The target is a PD(D/E)XK endonuclease domain-containing protein from an Elusimicrobiota bacterium.

Target sequence: MSNQKNGARFEMTLKKILNDNGLFTLNLGYNETADLVVVDGKARLIECKVSHKPIWYRKNIKQYERLMQFVKRGKSVYIAIQFVIGHKATVKFYYLKNAPYPYKIDNGYTLEDFINHCKESDLK

Starting minibinder sequence: KKLSEKEQLKKIAKALKKLKKKLKKAKTKKEKKKIIKKIAKIIKKAEGNKKLADRIVAYVSMLFSDEDLEDVVEEVLPGYIKDILQ

Backbone model:
Amino acid sequence: MSNQKNGARFEMTLKKILNDNGLFTLNLGYNETADLVVVDGKARLIECKVSHKPIWYRKNIKQYERLMQFVKRGKSVYIAIQFVIGHKATVKFYYLKNAPYPYKIDNGYTLEDFINHCKESDLK
Amino acid sequence: KKLSEKEQLKKIAKALKKLKKKLKKAKTKKEKKKIIKKIAKIIKKAEGNKKLADRIVAYVSMLFSDEDLEDVVEEVLPGYIKDILQ
């Protein structure tokens, strides 16, 4: 299966999971810098990636630069990576502003941690 | 007849995505301003519903560039939405 098909499937699945957990999540549309926006409480921009290795390196520097413009404007930006290792898929989140790079499966936030973080911020 | 908050959000977001695509294709300042006015009107549909307005503002802040958003804010009629966009 191509990387494009895997990425689109992951984006759709993540959007459904977030919405099912009460975090209203919308896509930004075709040819946008990022894939998803969580609109409950503080807006959070999410770019979705798939990796077949336990580590992820940037290859699209133009996209990184565009995402960093949002960070410089004080927006919350996350990279969500689905790591597919053997038959196991694991989702990890990286806060673009300060997450250690390169992104490793062992040093990302879990999907549960991300969801709880969003809900805790909404309680304010 | 009345749509849920989630359905209203999806409808407004879909309209905004279409208008952003047109905005990117606009070749003159006149075309751009006409589209900006349409964007402002659609955003204003959430006026009077605080949760919907907050969510639309969050979406708009990520959808548009700072420059385009400034133009949209100028065209939005006075009210809650204009206040929180600023």
């Amino acid at each position: 299966m191509s990387n494009q098909k895997n990425g689109a499937r992951f984006e759709m699945t993540l959007k459904k999971i977030l919405n099912d957990n009460g975090l209203f999540t919308l896509n930004l549309g075709y040819n946008e810098t990022a894939d998803l926006v969580v609109v409950d409480g503080k807006a959070r921009l999410i770019e979705c990636k798939v990796s077949h290795k336990p580590i992820w390196y940037r290859k699209n520097i133009k996209q990184y630069e565009r995402l960093m413009q949002f960070v410089k404007r004080g927006k919350s930006v996350y990279i969500a990576i689905q790591f597919v290792i053997g038959h196991k898929a694991t989702v990890k989140f990286y806060y673009l502003k300060n997450a250690p790079y390169p992104y490793k499966i062992d040093n990302g936030y879990t999907l549960e941690d991300f969801i709880n973080h969003c809900k805790e911020s909404d309680l304010k | 007849k009345k749509l849920s908050e989630k359905e209203q959000l999806k409808k407004i977001a879909k309209a905004l995505k279409k208008l952003k695509k047109k905005l990117k294709k606009a070749k003159t300042k006149k075309e751009k301003k006409k589209i900006i006015k349409k964007i402002a009107k659609i955003i204003k549909k959430a006026e009077g519903n605080k949760k919907l307005a907050d969510r639309i503002v969050a979406y708009v802040s990520m959808l548009f560039s700072d420059e385009d958003l400034e133009d949209v804010v100028e065209e939005v009629l006075p009210g809650y939405i204009k206040d929180i966009l600023q």

All structures and outcomes here are computed, with each verdict resting on a score for the predicted interface rather than on an experiment.

## Mutant 1

What does M62V, in the binder's third helix, do to the starting design?

Result: The mutant is superior by the score and becomes the working design. Valine keeps methionine's contacts with target V37, A43, L45, F70 and K75, dropping only R44. Binder Y59 gains target V37, while binder K17 loses its hydrogen bond to target N27 and binder K20 its packing against target E32. A compact, less flexible side chain may suit this largely nonpolar patch.

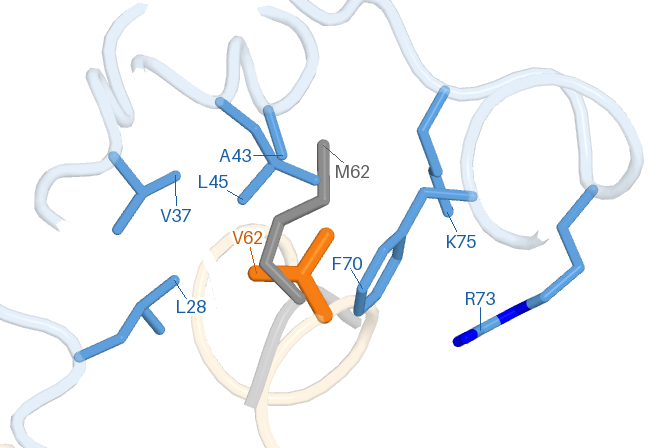
M62V among target V37, A43, L45 and F70, with the old side chain gray, the new one orange and target residues blue. Dashes in these pictures mark polar contacts in a single prediction; a bond that most other predictions lack is treated as absent in the text.

## Mutant 2

How does K24R, in the binder's first helix, compare?

Result: By the score it is about level, so the swap is not kept. The lysine has no stable target contact, whereas arginine forms a salt bridge with target E32, and binder K17 regains its hydrogen bond to target N27. These added contacts bring no clear benefit.

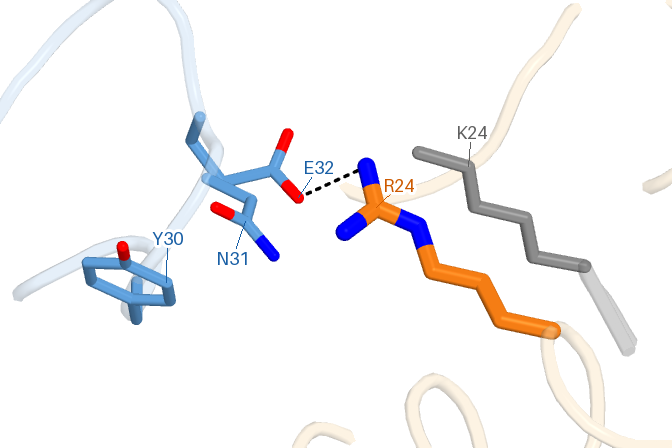
K24R beside target Y30, N31 and E32.

## Mutant 3

What happens with K20E in helix 1 and L63M in helix 3?

Result: The pair is far inferior by the score, and the binder sits differently. Binder K20 grazes target T33, but glutamate finds no lasting partner. Position 63 trades packing against target L28 for a glancing contact with R73. A negative charge near target E32 may be unwelcome, though neither swap is tested alone.

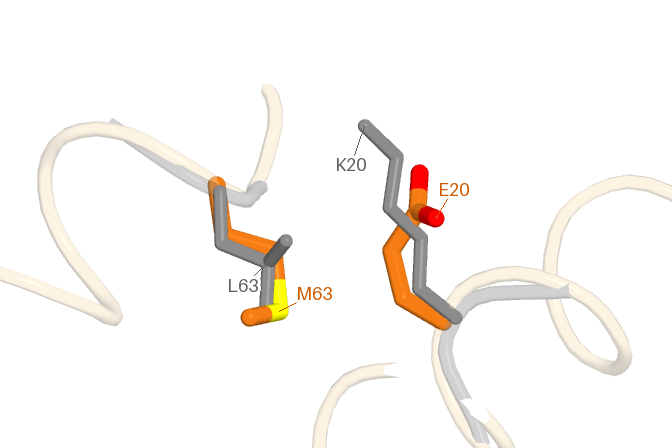
K20E and L63M, with the old binder overlaid on the new pose and no target residue near enough to draw.

## Mutant 4

What if R55F and L63Y put two aromatic rings on helix 3?

Result: The score rates this mutant far inferior, and its pose changes. Binder R55 lies against target F24 and V39 and forms a salt bridge with D40; phenylalanine holds none of these. Position 63 moves from target L28 to T33 and F70. Either loss could unsettle the original arrangement.

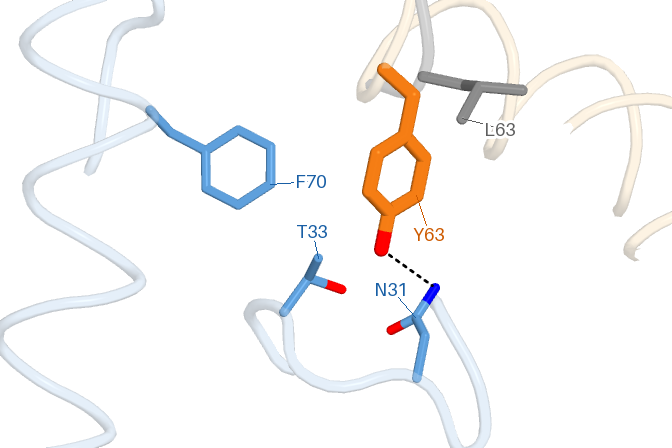
L63Y near target N31, T33 and F70, with the old binder overlaid on the new pose.

## Mutant 5

How do K6N in helix 1 and F64L in a binder loop fare?

Result: Together they are far inferior by the score, with no reliable placement on the target. In the working design, K6 rests against target N19 and F24, while F64 only brushes target R73. Both replacements are smaller, but their effects cannot be separated here.

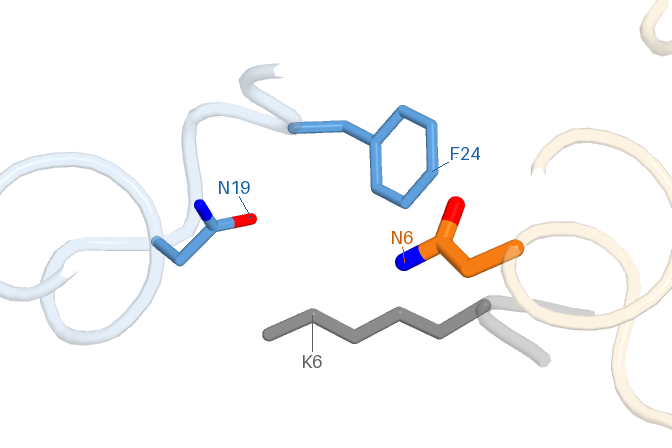
K6N next to target N19 and F24.

## Mutant 6

What comes of L9F in helix 1?

Result: This single swap is far inferior by the score. Phenylalanine keeps leucine's contacts with target F24 and L26 and adds V39. Elsewhere, binder A58 gains target K42 and binder Y59 gains V39, but Y59 loses its hydrogen bond to the target's N27 backbone and binder V62 leaves target V37. The bulkier ring probably disturbs how helix 3 sits.

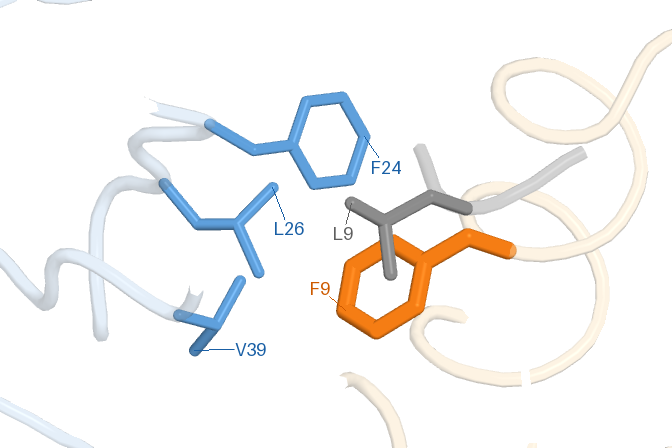
L9F against target F24, L26 and V39.

## Mutant 7

What does R55V do in helix 3?

Result: By the score the mutant is far inferior, and its position on the target is uncertain. Valine lacks both the length arginine lays along target F24 and V39 and the charge that pairs with D40. As the only swap, it shows how much the prediction depends on R55.

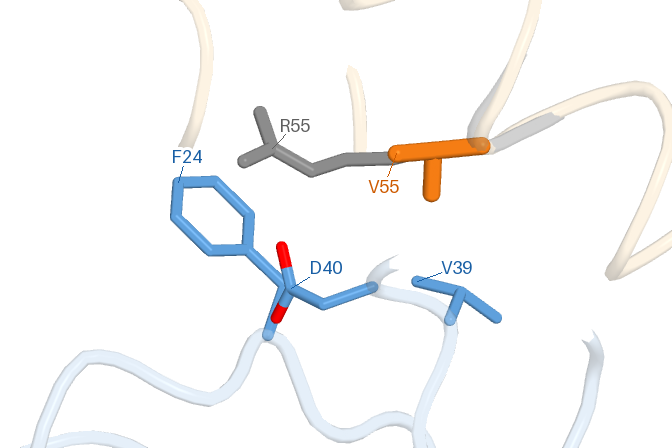
R55V near target F24, V39 and D40, with the mutant overlaid on the earlier pose.

## Mutant 8

How does the design respond to K24H in helix 1 and Y59D in helix 3?

Result: It comes out far inferior by the score, without a dependable pose. Binder K24 has no regular partner, but Y59 covers target L26, L28 and V37 and hydrogen-bonds to the N27 backbone. A short, charged aspartate on that nonpolar surface is the likelier cause, although it is not isolated.

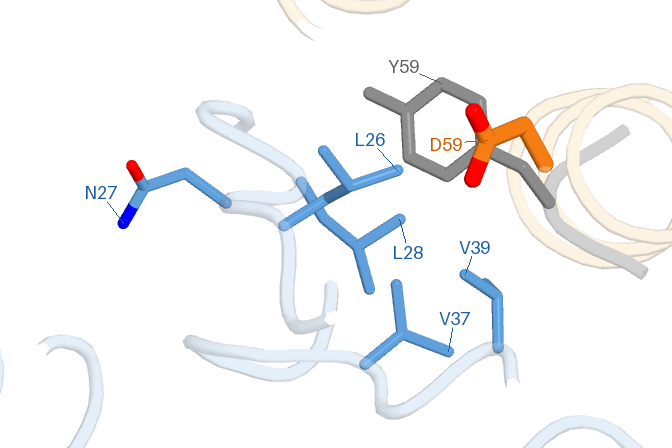
Y59D by target L26, N27, L28 and V37, with the mutant overlaid on the earlier pose.

## Mutant 9

What about A13M in helix 1 with R55T in helix 3?

Result: The score places this pair far inferior, and no trustworthy complex emerges. Binder A13 sits against target L26, where methionine might be cramped. Threonine, like valine, cannot supply R55's salt bridge to target D40, which could be explanation enough.

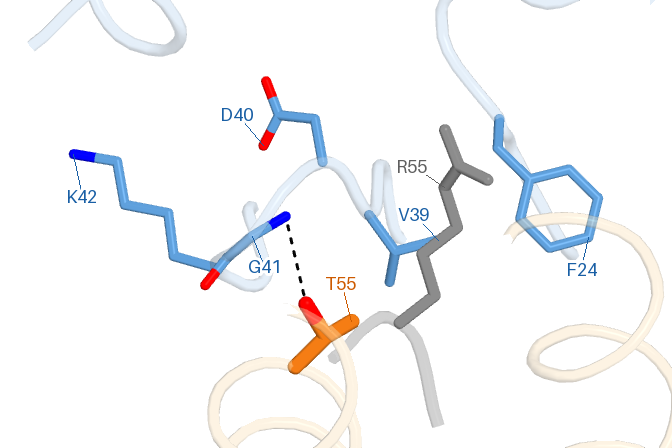
R55T near target F24, V39, D40 and K42.

## Mutant 10

Where do L9D and R55L leave the design?

Result: It is far inferior by the score, with no settled binding position. Aspartate brings a charge to where binder L9 meets target F24 and L26. Leucine keeps some of R55's hydrocarbon character but cannot pair with target D40. Both swaps are plausible causes.

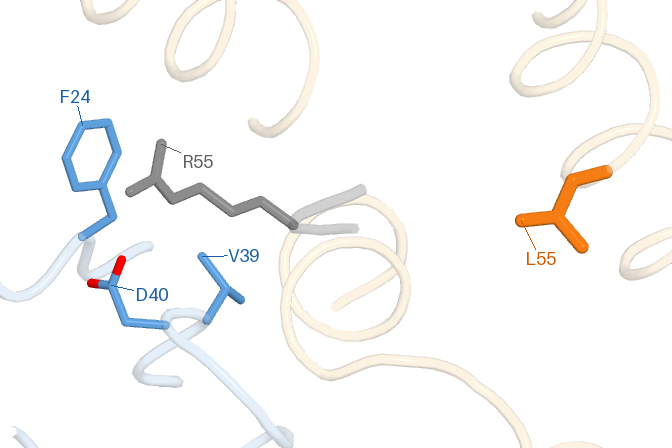
R55L beside target F24, V39 and D40, with the mutant overlaid on the earlier pose.

## Mutant 11

What is the effect of R55Y together with the loop swap F64Q?

Result: This mutant is far inferior by the score and cannot be placed with confidence. Tyrosine is large, but lacks the charge R55 offers target D40. Binder F64 makes only marginal contact with target R73, so position 55 is the stronger suspect.

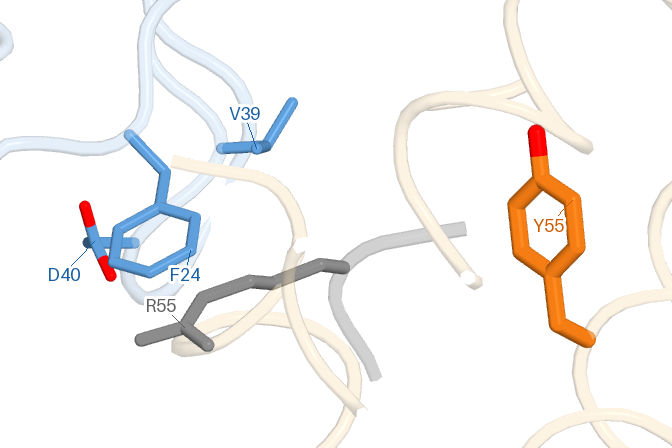
R55Y by target F24, V39 and D40, with the mutant overlaid on the earlier pose.

## Mutant 12

How do K20H in helix 1 and S61A in helix 3 compare?

Result: They are inferior by the score, and the binder shifts. Histidine loses K20's faint contact with target T33, and the backbone hydrogen bond at position 61 moves from target R73 to K75. Binder Y59 loses its bond to target N27, while binder V62 and D66 stop packing against target V37 and R73, respectively. These scattered losses may explain the decline.

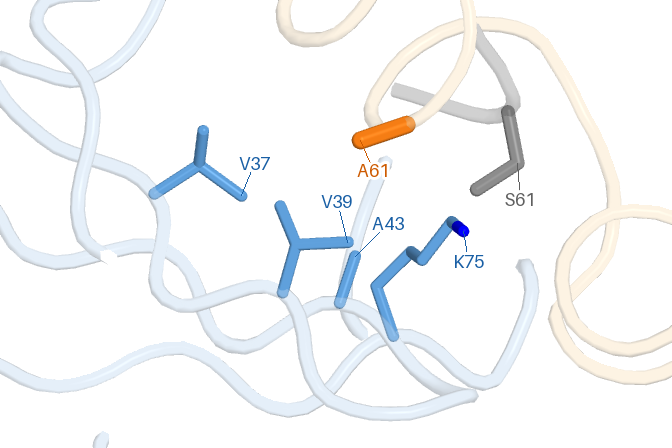
S61A near target V37, V39, A43 and K75.

## Mutant 13

What follows from K17R in helix 1 and Y59F in helix 3?

Result: The mutant is superior by the score and takes over as the working design. Phenylalanine retains tyrosine's packing on target L26, L28 and V37 but gives up the hydrogen bond to the N27 backbone. Arginine now bonds to that backbone while keeping lysine's contact with L28, and binder K20 returns to target E32. The swaps may complement each other, so neither gets sole credit.

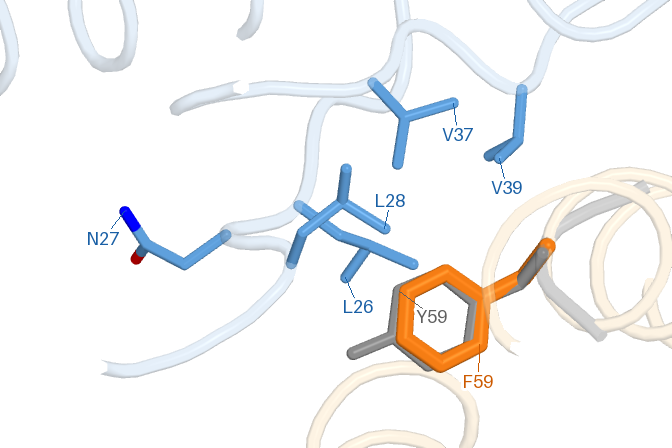
Y59F against target L26, N27, L28 and V37.

## Mutant 14

What does K6N do by itself?

Result: The score finds it inferior to the new working design. Asparagine still touches target F24 but loses N19, perhaps because it is shorter than lysine. Packing of binder R17 on target L28 and binder K20 on target E32 also disappears. The drop is milder than with F64L included, though the background has changed too.

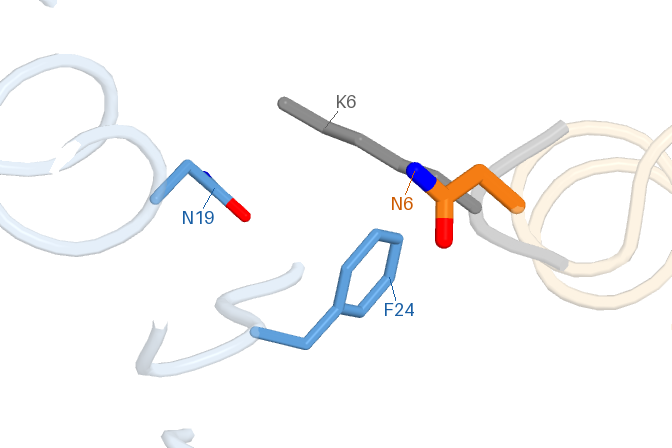
K6N beside target N19 and F24.

## Mutant 15

What happens when L9W accompanies V62M?

Result: The combination is far inferior by the score, leaving the pose unresolved. Binder L9 normally meets target F24 and L26, and binder V62 meets target V37, A43, L45 and K75. The starting design accommodates M62, whereas L9F alone is costly, so the still larger tryptophan is probably the main problem.

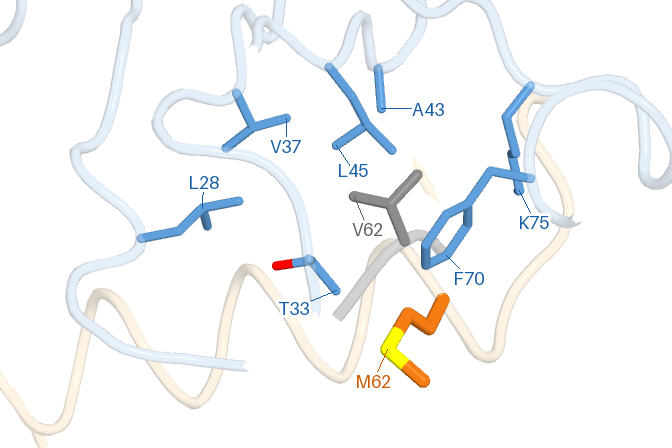
V62M among target V37, A43, L45, F70 and K75.

## Mutant 16

How do R17Q in helix 1 and S61E in helix 3 perform?

Result: By the score, they are inferior. Glutamine preserves the hydrogen bond to the target's N27 backbone but loses arginine's packing on L28. Position 61 keeps its backbone bond to target R73 and adds a salt bridge with K75. Binder K20, V62 and F64 lose contacts with target E32, V37 and R73, respectively, which the new charge pair apparently cannot offset.

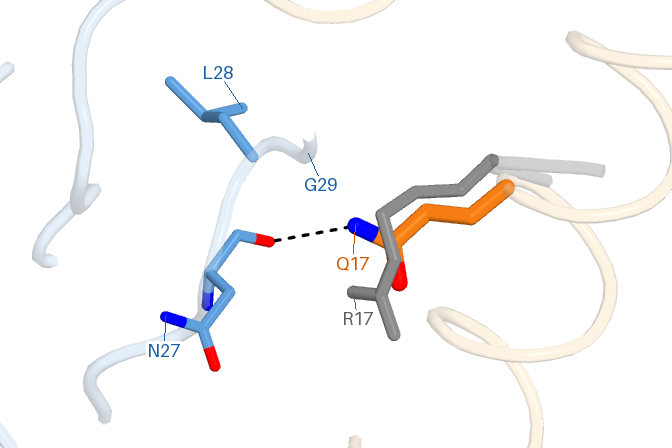
R17Q next to target N27, L28 and G29.

## Mutant 17

What do E5I in helix 1 and V62Y in helix 3 bring?

Result: The mutant is far inferior by the score. Isoleucine loses E5's light touch on target F24. Tyrosine keeps valine's partners, adds target F70 and hydrogen-bonds to the backbone of A43 and S76. Binder R17 and L63 gain packing, while binder K6, A58 and F64 lose contacts with target N19, A43 and R73, respectively. Crowding is possible, but the contacts do not clearly explain so large a drop.

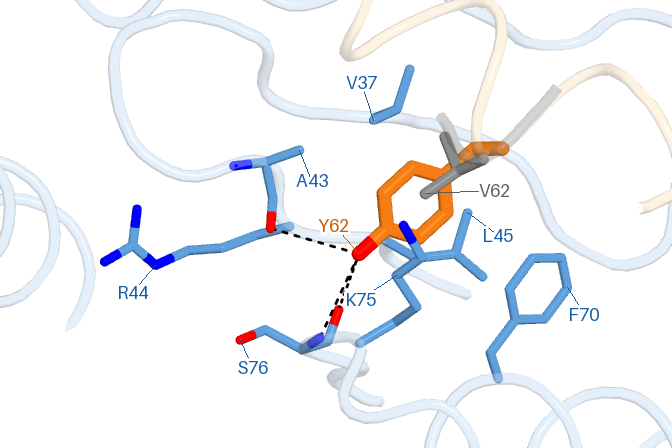
V62Y among target V37, A43, L45, F70 and S76.

## Mutant 18

What changes with K10E in helix 1 and A58L in helix 3?

Result: This mutant is superior by the score, and both swaps are kept. Binder K10 only skims target L26, whereas glutamate forms a salt bridge with target K15. Leucine keeps alanine's contacts with target V39 and A43 and extends to K42. Binder E5, K6 and R17 also gain contacts, while V62, F64 and D66 each give some up. Charge pairing and fuller packing may both contribute.

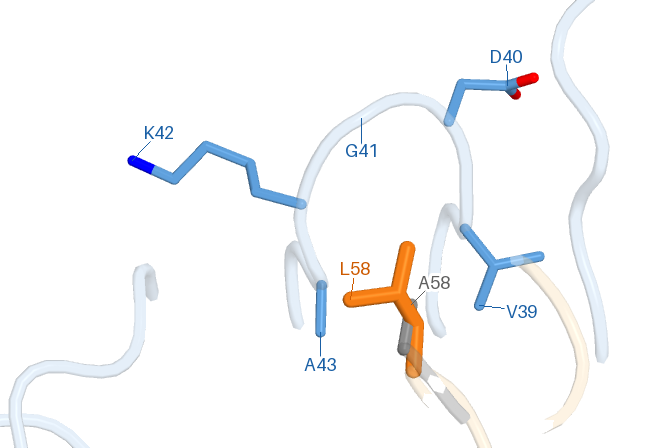
A58L against target V39, K42 and A43.

## The resulting design

The best design overall is mutant 18, carrying K10E, K17R, A58L, Y59F and M62V. It is far superior to the start by the score, and its interface is predicted with confidence.

Final sequence: KKLSEKEQLEKIAKALRKLKKKLKKAKTKKEKKKIIKKIAKIIKKAEGNKKLADRIVLFVSVLFSDEDLEDVVEEVLPGYIKDILQ

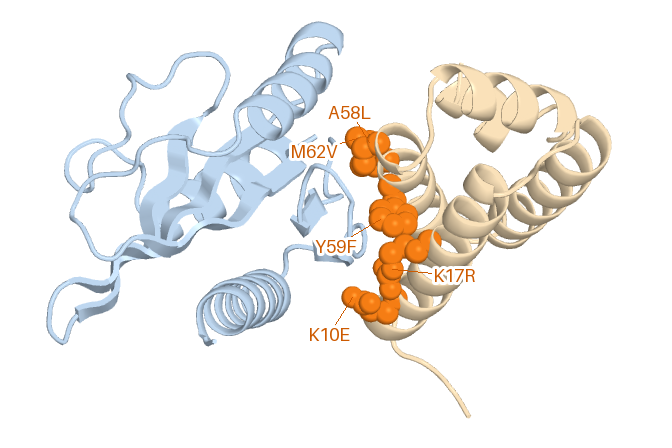
The whole final complex, with the target pale blue, the binder pale orange and side chains that differ from the start as orange spheres.

## What does this target want from a binder?

The predictions favor a nonpolar center built from helices 1 and 3. Binder L9 and A13 cover the target's F24 and L26 patch, F59 spans target L26, L28 and V37, and a compact V62 meets target V37, L45 and F70. Leucine at 58 is accommodated against target V39, K42 and A43.

Around that center, they favor long, charged side chains. Binder R55 combines packing with a salt bridge to target D40, and every mutant replacing it is far inferior. Binder K6 reaches target N19 and F24, and R17 engages target N27 and L28. Binder E10, K20 and D66 pair with target K15, E32 and R73, respectively, though their individual value is untested.

The predictions argue against replacing R55, enlarging L9 to an aromatic residue or swapping K6 for asparagine. On the evidence of paired swaps, they also discourage aspartate at 9 or 59, tyrosine at 62 and added contacts that come at the expense of the central packing.